# Tuning a nanobody against NATD1

The target is NATD1 from Rhagoletis, possibly a single domain of the protein: MLSRFYGLAITKIHPTMRMFCVNGSTKLHVQHSLDENQFFVDVGPLRAHLDYEKEGRRMRIVHTEVPSAIEGRGLGKFLAKEALEYAAKNDLNLKVDCEFVQHYINKYEPKYIKLMSE

The starting binder is a nanobody of 122 residues: QVQLQESGGGLVQAGGSLRLSCAASGTSVSIYRTGWYRQAPGKERELVASILSNGRTRYADSVKGRFTISRDNAKNTVYLQMNSLKPEDTAVYYCAVSKLSVGDDISLDKYWGQGTQVTVSS

Folding the sequences together gives this model.
């Protein structure tokens, strides 16, 4: 771990080596639009998103889309995790009609299967 | 691996022009924010110009109207056209590009070139 200052090299001078910089990295977060029933991450002009339908306590995850230019990096897993945590936190009855999220649950997060008891 | 190579610097008389180029690999100049910075001896590195993914540009007040940032997406290259150069523009010019990084978090990490010297004589 670097000494607590970021944005400069850790003791080693390397012309292309990027050190922690306070302004050299911008964190992105999954955002949740209640108006659009969507979880998303915007990367410049591109949006990775997960869409759902909700009526009362019922939530149906419909599909997940990651633009090809930014796919294969794991963004879909972040979207799925946030949607599932939202469903669990709000005690929603979950239906998963998205194959990606079905695979995610079965492979990484089987604890959410209990929310799908309908 | 992100790699940035600046070129086009040199010695020029005041009132002259130079065009800097930054060729990128391992990231995209069209998807991520890209910019030019400069650092004069004894001074902090400062933003000169940036271009956003949607094509919007921003300039430092000291260069507005004289410098133009542009890009060629096919060559993955960003340019800085510098006109009406002044001795105060003398600096090392650096290209910076962001790239999406996904690990425990999602972030846009900034990468720097090695710089190209611009010297403007009176």
């Amino acid at each position: 771990m670097l000494s607590r200052f970021y944005g400069l090299a850790i003791t080693k001078i390397h012309p292309t080596m990027r050190m922690f910089c306070v302004n050299g990295s911008t964190k992105l977060h999954v955002q949740h639009s209640l108006d659009e029933n969507q979880f998303f991450v915007d990367v410049g002009p591109l949006r990775a998103h997960l869409d759902y339908e909700k009526e009362g306590r019922r939530m149906r995850i419909v599909h997940t889309e990651v633009p090809s230019a930014i796919e294969g990096r794991g963004l879909g897993k972040f979207l799925a995790k946030e949607a599932l945590e939202y469903a669990a936190k709000n005690d929603l009855n979950l239906k998963v009609d998205c194959e990606f999220v079905q695979h995610y649950i079965n492979k990484y997060e089987p604890k959410y299967i209990k929310l799908m008891s309908e | 691996q992100v790699q940035l190579q600046e070129s086009g610097g040199g010695l020029v008389q005041a009132g002259g022009s130079l065009r800097l180029s930054c060729a990128a690999s391992g990231t995209s100049v069209s998807i991520y924010r890209t910019g030019w910075y400069r650092q004069a001896p004894g001074k902090e590195r400062e933003l000169v110009a940036s271009i956003l993914s949607n094509g919007r540009t921003r300039y430092a007040d000291s260069v507005k109207g004289r410098f133009t940032i542009s890009r060629d997406n096919a060559k993955n290259t960003v340019y800085l056209q510098m006109n009406s150069l002044k001795p105060e523009d003398t600096a090392v010019y650096y290209c910076a590009v962001s790239k999406l990084s996904v690990g425990d978090d999602i972030s846009l990490d900034k990468y720097w070139g090695q710089g190209t010297q611009v010297t403007v004589s009176s």

Residues are numbered sequentially along each chain, without an antibody numbering scheme. All structures here are modeled, and every binding outcome is computed from them rather than measured.

The site includes a target strand around Gly24 to Leu28 and a greasy patch formed by Leu28, Val43, Ile70, Leu75 and Phe78. The binder's CDR3 loop runs along the strand, with Ile106, Leu108 and Lys110 making backbone hydrogen bonds to the target's Leu28, Thr26 and Gly24. Binder residues Leu100, Val102 and Ile106 cover the patch.

Each candidate adds mutations to the best design so far, called the template, and is compared with it.

## 1. What do D105S and D109E do in CDR3?

Prediction: computed binding goes down sharply. In the template, Asp105 forms a salt bridge with the target's Lys27, and Asp109 hydrogen-bonds to its Ser25. Serine removes the first charge and glutamate lengthens the second side chain. Either could be responsible, and the candidate has no reliable pose to inspect.

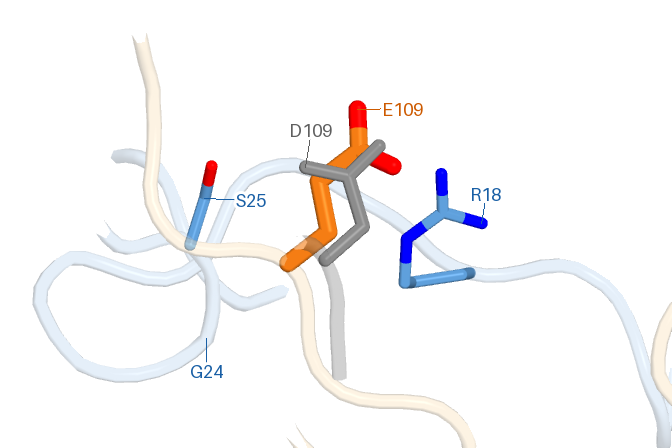
D109E overlaid on the template's pose near Arg18, Gly24 and Ser25, with the old side chain gray, the new one orange and target residues blue. In every panel, a dashed line is a polar contact in that particular model; the text counts only contacts that most of the models share.

## 2. How do S28T, Y32F, R33E and S107Y fare together?

Prediction: binding is improved, and this becomes the template. In CDR1, Tyr32 only grazed the target's Arg73, whereas Phe32, lacking the hydroxyl, rests on nonpolar Val43 and Ile70. In CDR3, Tyr107 lies against the target's Arg4 and Lys27, whose long side chains suit an aromatic face; serine only skimmed the strand.

Binder positions 28 and 33 make no lasting contact before or after. The new rings are plausible contributors, but four mutations and a shifted pose prevent assigning credit.

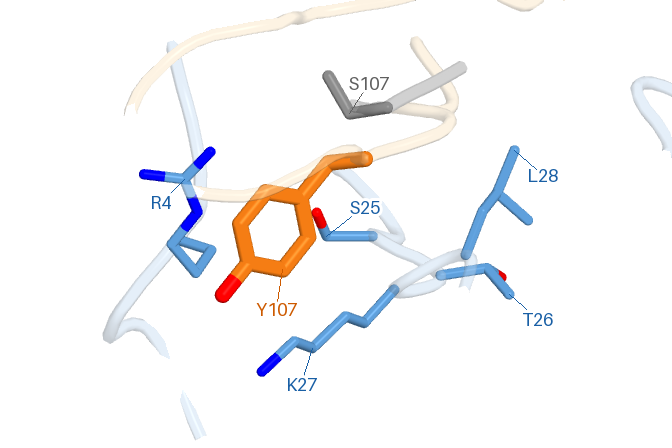
S107Y beside the target's Arg4 and Ser25 to Leu28.

## 3. What follows from D104S and Y111Q in CDR3?

Prediction: the effect is negative, so the template stays. Position 104 just brushes the target's Phe78 as either residue. Tyr111 packed against the target's Tyr6 and Asn23, and glutamine holds neither. Losing the ring is the likelier cause, though the binder also shifts and its Phe32 leaves the target's Ile70.

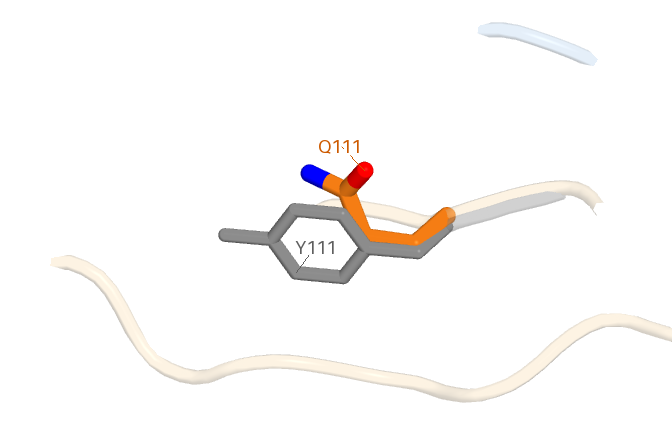
Y111Q with the old binder laid onto the new pose, where no target residue is close enough to draw.

## 4. Where do L100P and I106F lead?

Prediction: binding is greatly reduced, with no dependable pose. Both CDR3 residues sat on the target's greasy patch, Leu100 on Val43 and Ile70, and Ile106 among Leu28, Val41, Leu75 and Phe78. Proline restricts the backbone, and phenylalanine may fit poorly where isoleucine did.

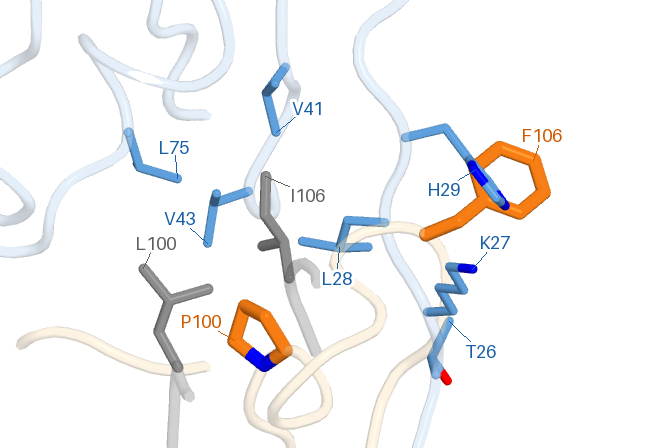
I106F and L100P overlaid on the template's pose, near the target's Leu28, Val41, Val43 and Leu75.

## 5. What about D105T and I106V?

Prediction: this CDR3 pair is very harmful. Threonine cannot keep the salt bridge to the target's Lys27, and valine offers the patch one carbon less than Ile106. No convincing complex emerges, and the two costs cannot be separated.

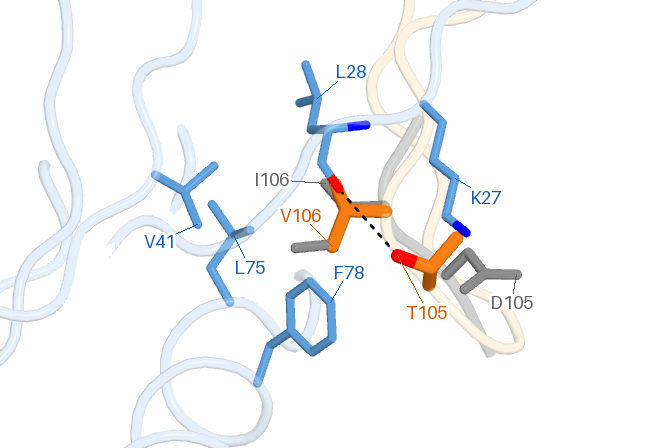
I106V and D105T with the target's Lys27, Leu28, Val41, Leu75 and Phe78.

## 6. How does the strand pairing respond to L108I and D109Y?

Prediction: computed binding drops steeply, leaving the pose uncertain. Leu108 bonded to the backbone of the target's Thr26 and packed on Leu28, while Asp109 bonded to Ser25. Isoleucine branches nearer the backbone, and tyrosine replaces a small acid with a large ring. Either might upset the pairing.

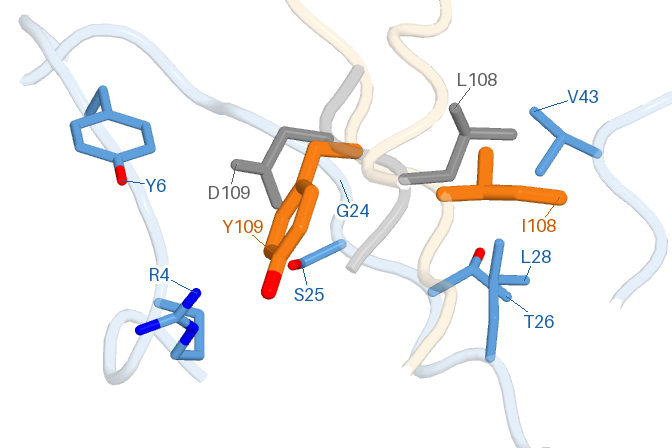
L108I and D109Y overlaid on the template's pose, near the target's Ser25, Thr26 and Leu28.

## 7. What happens with S53K and K110G?

Prediction: binding is essentially unchanged, and the template is kept. Ser53 in CDR2 was only marginally near the target's Pro45 and Leu46, and lysine finds no stable partner. In CDR3, Gly110 loses lysine's packing on the target's Gly24 but keeps the backbone hydrogen bond, suggesting that the main chain matters most here. Elsewhere, the shifted pose trades some contacts for others.

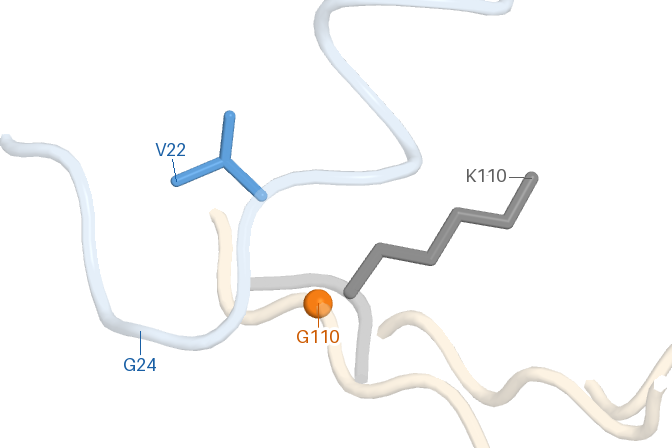
K110G near the target's Val22 and Gly24, with the old binder laid onto the new pose.

## 8. What do G103D and Y111L bring to CDR3?

Prediction: the effect is strongly negative, and no trustworthy pose results. Gly103 lay at the fringe of the target's Phe78, where an added charge may be unwelcome. Leucine removes the ring that met the target's Tyr6 and Asn23. This echoes candidate 3, though neither isolates Tyr111.

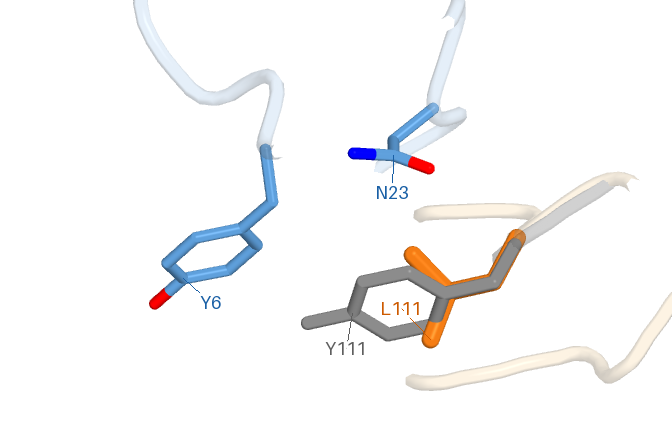
Y111L overlaid on the template's pose beside the target's Tyr6 and Asn23.

## 9. How do I31V, Y107R, L108A and D109G play out?

Prediction: binding is much reduced, without a credible pose. Ile31 in CDR1 touched the target's Ala69, and valine is shorter. In CDR3, arginine brings positive charge toward the target's Arg4 and Lys27, alanine trims the side chain that met Leu28, and glycine removes the one bonded to Ser25. Any of these could contribute.

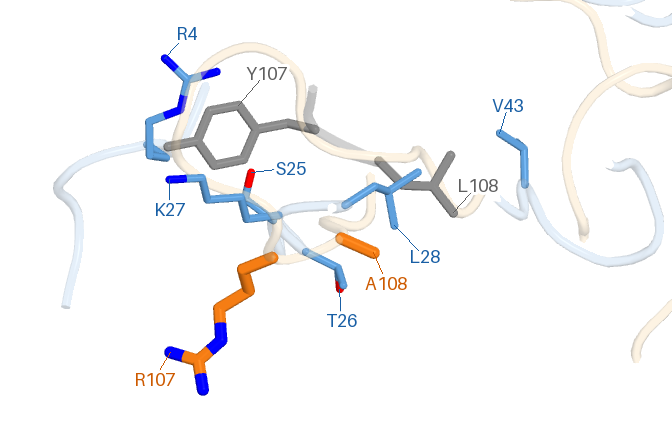
L108A and Y107R overlaid on the template's pose, near the target's Arg4, Lys27 and Leu28.

## 10. What if G103F accompanies K110G?

Prediction: computed binding falls a long way, and the model settles on no clear pose. K110G kept its bond to the target's Gly24 in candidate 7, so suspicion falls on G103F. A bulky ring near the target's Phe78 may crowd or reshape CDR3.

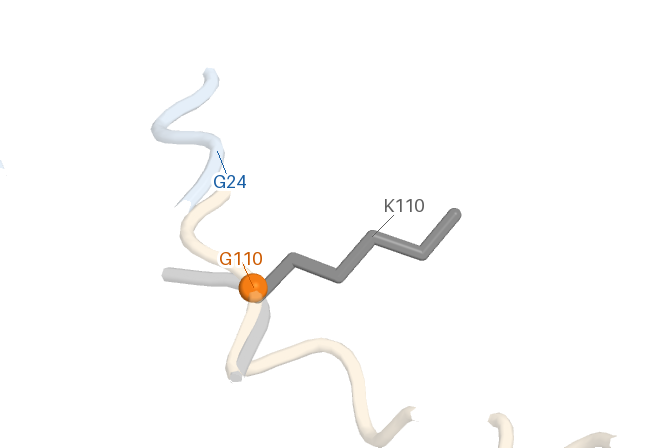
K110G overlaid on the template's pose beside the target's Gly24.

## 11. What comes of G103N and D104S?

Prediction: the pair is highly harmful, and the pose becomes unreliable. Both CDR3 positions only skirted the target's Phe78, so lost contacts explain little. D104S still allowed a pose in candidate 3, which points tentatively to asparagine altering the loop.

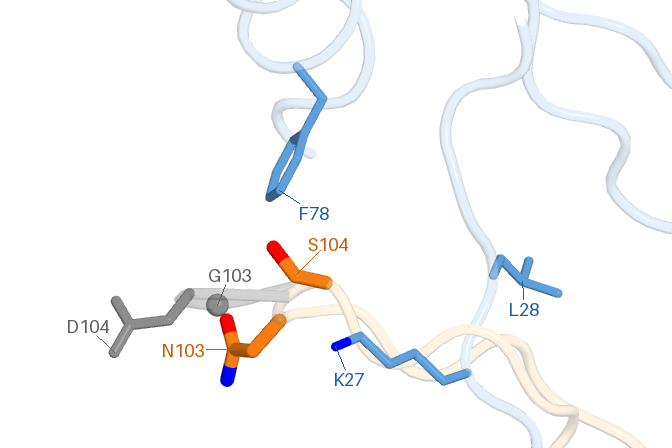
D104S and G103N overlaid on the template's pose, near the target's Lys27, Leu28 and Phe78.

## 12. How does CDR3 take D105L and I106S?

Prediction: binding is severely reduced, with no well-defined complex. Leucine cannot pair with the charge of the target's Lys27, and serine puts a small polar group where Ile106 met Leu28, Val41, Leu75 and Phe78. Both changes plausibly mismatch their surroundings.

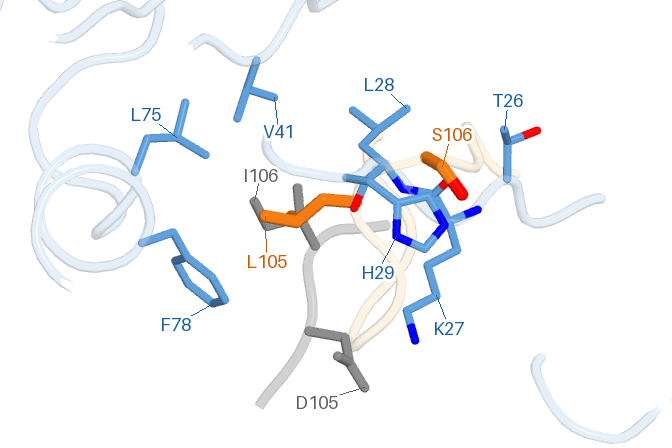
I106S and D105L overlaid on the template's pose, near the target's Lys27, Leu28, Leu75 and Phe78.

## 13. What is the effect of F32V and Y107Q?

Prediction: computed binding goes far down. Val32 in CDR1 loses phenylalanine's contacts with the target's Val43 and Ile70, and Gln107 in CDR3 loses tyrosine's with Arg4 and Lys27. The binder shifts, also giving up the target's Ala69 and Pro45. This supports a role for at least one of the rings from candidate 2.

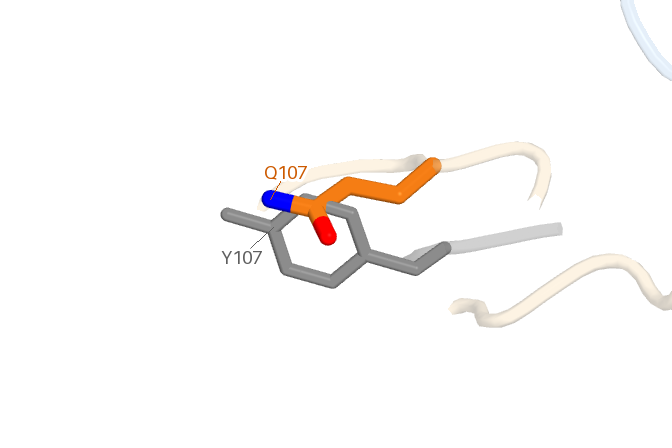
Y107Q with the old binder laid onto the new pose, and no target residue near enough to show.

## 14. What do V29S and S101R change?

Prediction: the effect is positive, and this candidate takes over as template. Local contacts hardly explain it: position 29 in CDR1 stays off the target, and Arg101 in CDR3 goes from no contact to a glancing one with Ser25.

The pose shifts, however. In CDR2, Ser53 now hydrogen-bonds to the backbone of the target's Ala69, Asn54 bonds to Ser68, and Arg58 packs on Pro45. A few contacts disappear, including binder Tyr107's with Arg4. The benefit may be indirect.

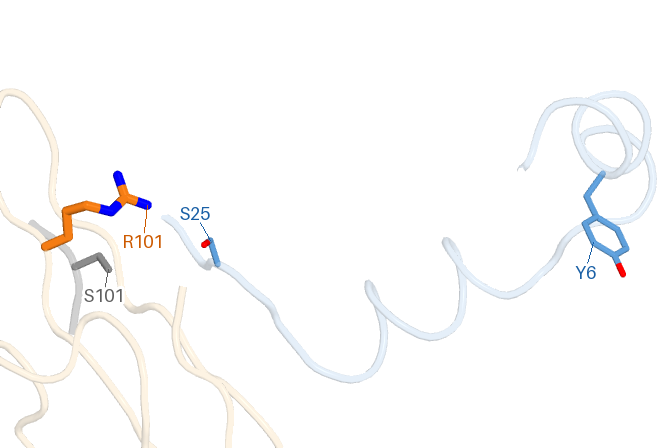
S101R near the target's Tyr6 and Ser25.

## 15. How does CDR2 respond to L52H and S53K?

Prediction: binding is sharply reduced, and no firm pose is found. Leu52 packed on the target's Leu46, which may suit the more polar histidine less well. Lysine removes the hydroxyl bonded to the target's Ala69. S53K was tolerated in candidate 7, but that template lacked this bond, so either mutation could matter.

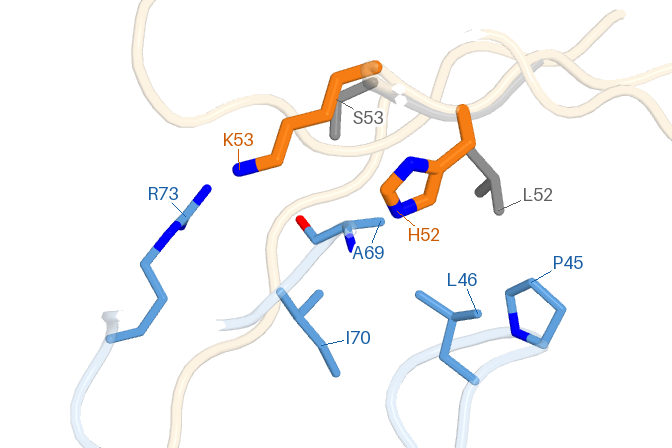
L52H and S53K overlaid on the template's pose, near the target's Pro45, Leu46 and Ala69.

## 16. What do S53G, R58E, G103T and D104A add up to?

Prediction: the set is about harmless, and the template remains. CDR2 loses its hydrogen bonds to the target's Ala69 and Ser68 and its packing on Pro45, so these seem dispensable, unless something offsets them. In CDR3, Thr103 and Ala104 graze the target's Phe78 as before. Position 103 therefore need not be glycine, at least in this setting.

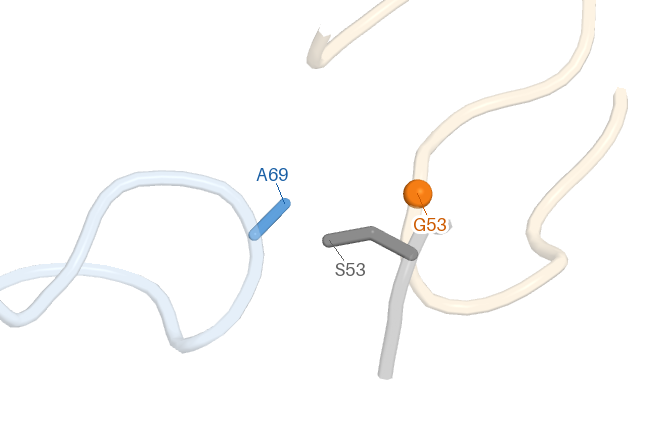
S53G beside the target's Ala69.

## 17. What happens in CDR2 with L52Y and R58D?

Prediction: computed binding goes up, giving a new template. Tyr52 keeps leucine's contact with the target's Leu46 and also reaches Ala69, while Asp58 gives up arginine's contact with Pro45. Framework residues Arg45 and Trp112 gain packing on the target's Cys21. Tyrosine's broader surface is an appealing explanation, though the charge reversal may contribute.

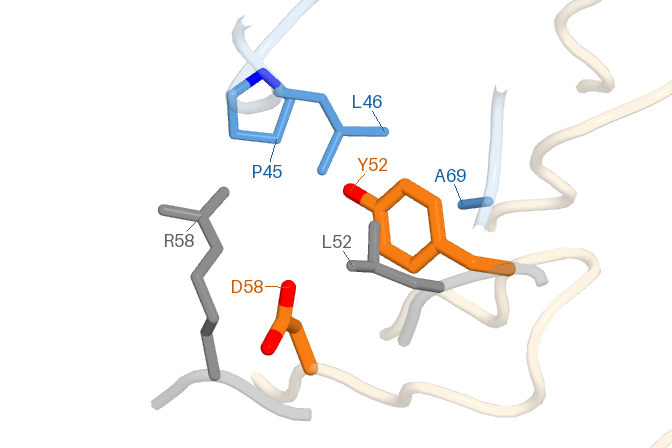
L52Y and R58D with the target's Pro45, Leu46 and Ala69.

## 18. How do F32M and D104E compare with the template?

Prediction: binding is reduced, so neither mutation is kept. Phe32 in CDR1 covered the target's Val43, Leu46 and Ile70, whereas methionine misses Leu46. As the pose shifts, binder Tyr52 also leaves Leu46, and Ser30 loses a hydrogen bond to the target's Arg73. Position 104 in CDR3 stays peripheral to Phe78, so the missing ring is the likelier cause.

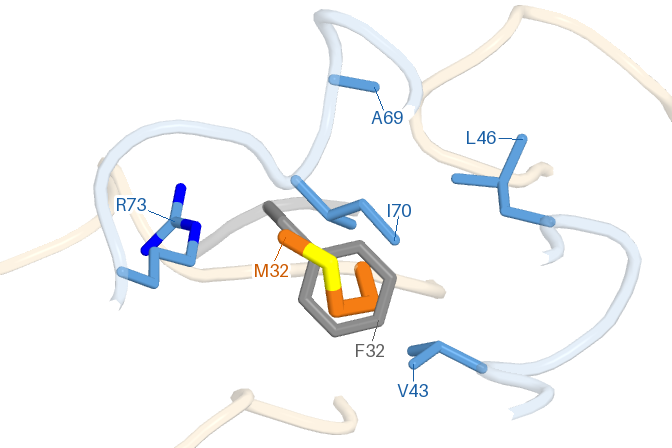
F32M among the target's Val43, Leu46, Ala69, Ile70 and Arg73.

## What this target wants from a binder

The best design is candidate 17: QVQLQESGGGLVQAGGSLRLSCAASGTTSSIFETGWYRQAPGKERELVASIYSNGRTDYADSVKGRFTISRDNAKNTVYLQMNSLKPEDTAVYYCAVSKLRVGDDIYLDKYWGQGTQVTVSS

It carries S28T, V29S, Y32F, R33E, L52Y, R58D, S101R and S107Y. Its predicted binding is far better than the starting design's, and its interface is modeled with confidence.

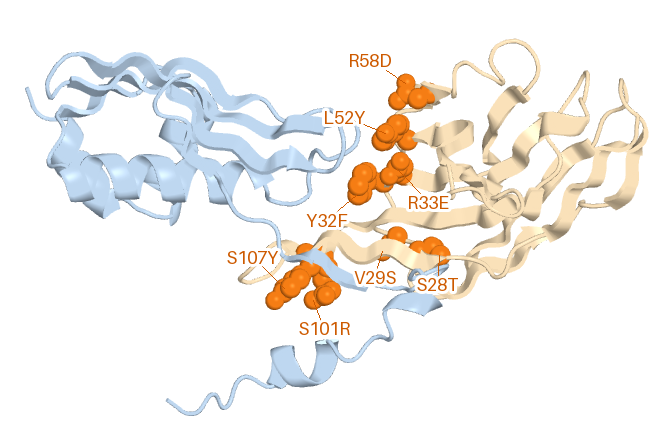
The final complex, with the target pale blue, the binder pale orange and side chains that differ from the start as orange spheres.

The predictions favor a CDR3 that pairs with the target's strand through the backbone of positions 106, 108 and 110. They favor aliphatic side chains at Leu100, Ile106 and Leu108 for the greasy patch, with Val102 on the target's Phe78. Asp105 supplies the charge for the target's Lys27, and Asp109 a short hydrogen-bonding partner for Ser25.

Around that core, the models prefer aromatic rings: Phe32 on the target's Val43, Leu46 and Ile70, Tyr52 on Leu46 and Ala69, Tyr107 on Lys27, and Tyr111 on Asn23. The side chains at binder positions 53, 104 and 110 appear more forgiving.

The predictions argue against replacing those rings, altering the side chains at 105, 106, 108 or 109, or placing proline at 100 or aspartate, asparagine or phenylalanine at 103. Every candidate combined mutations, so these preferences are inferences about individual positions and await experimental testing.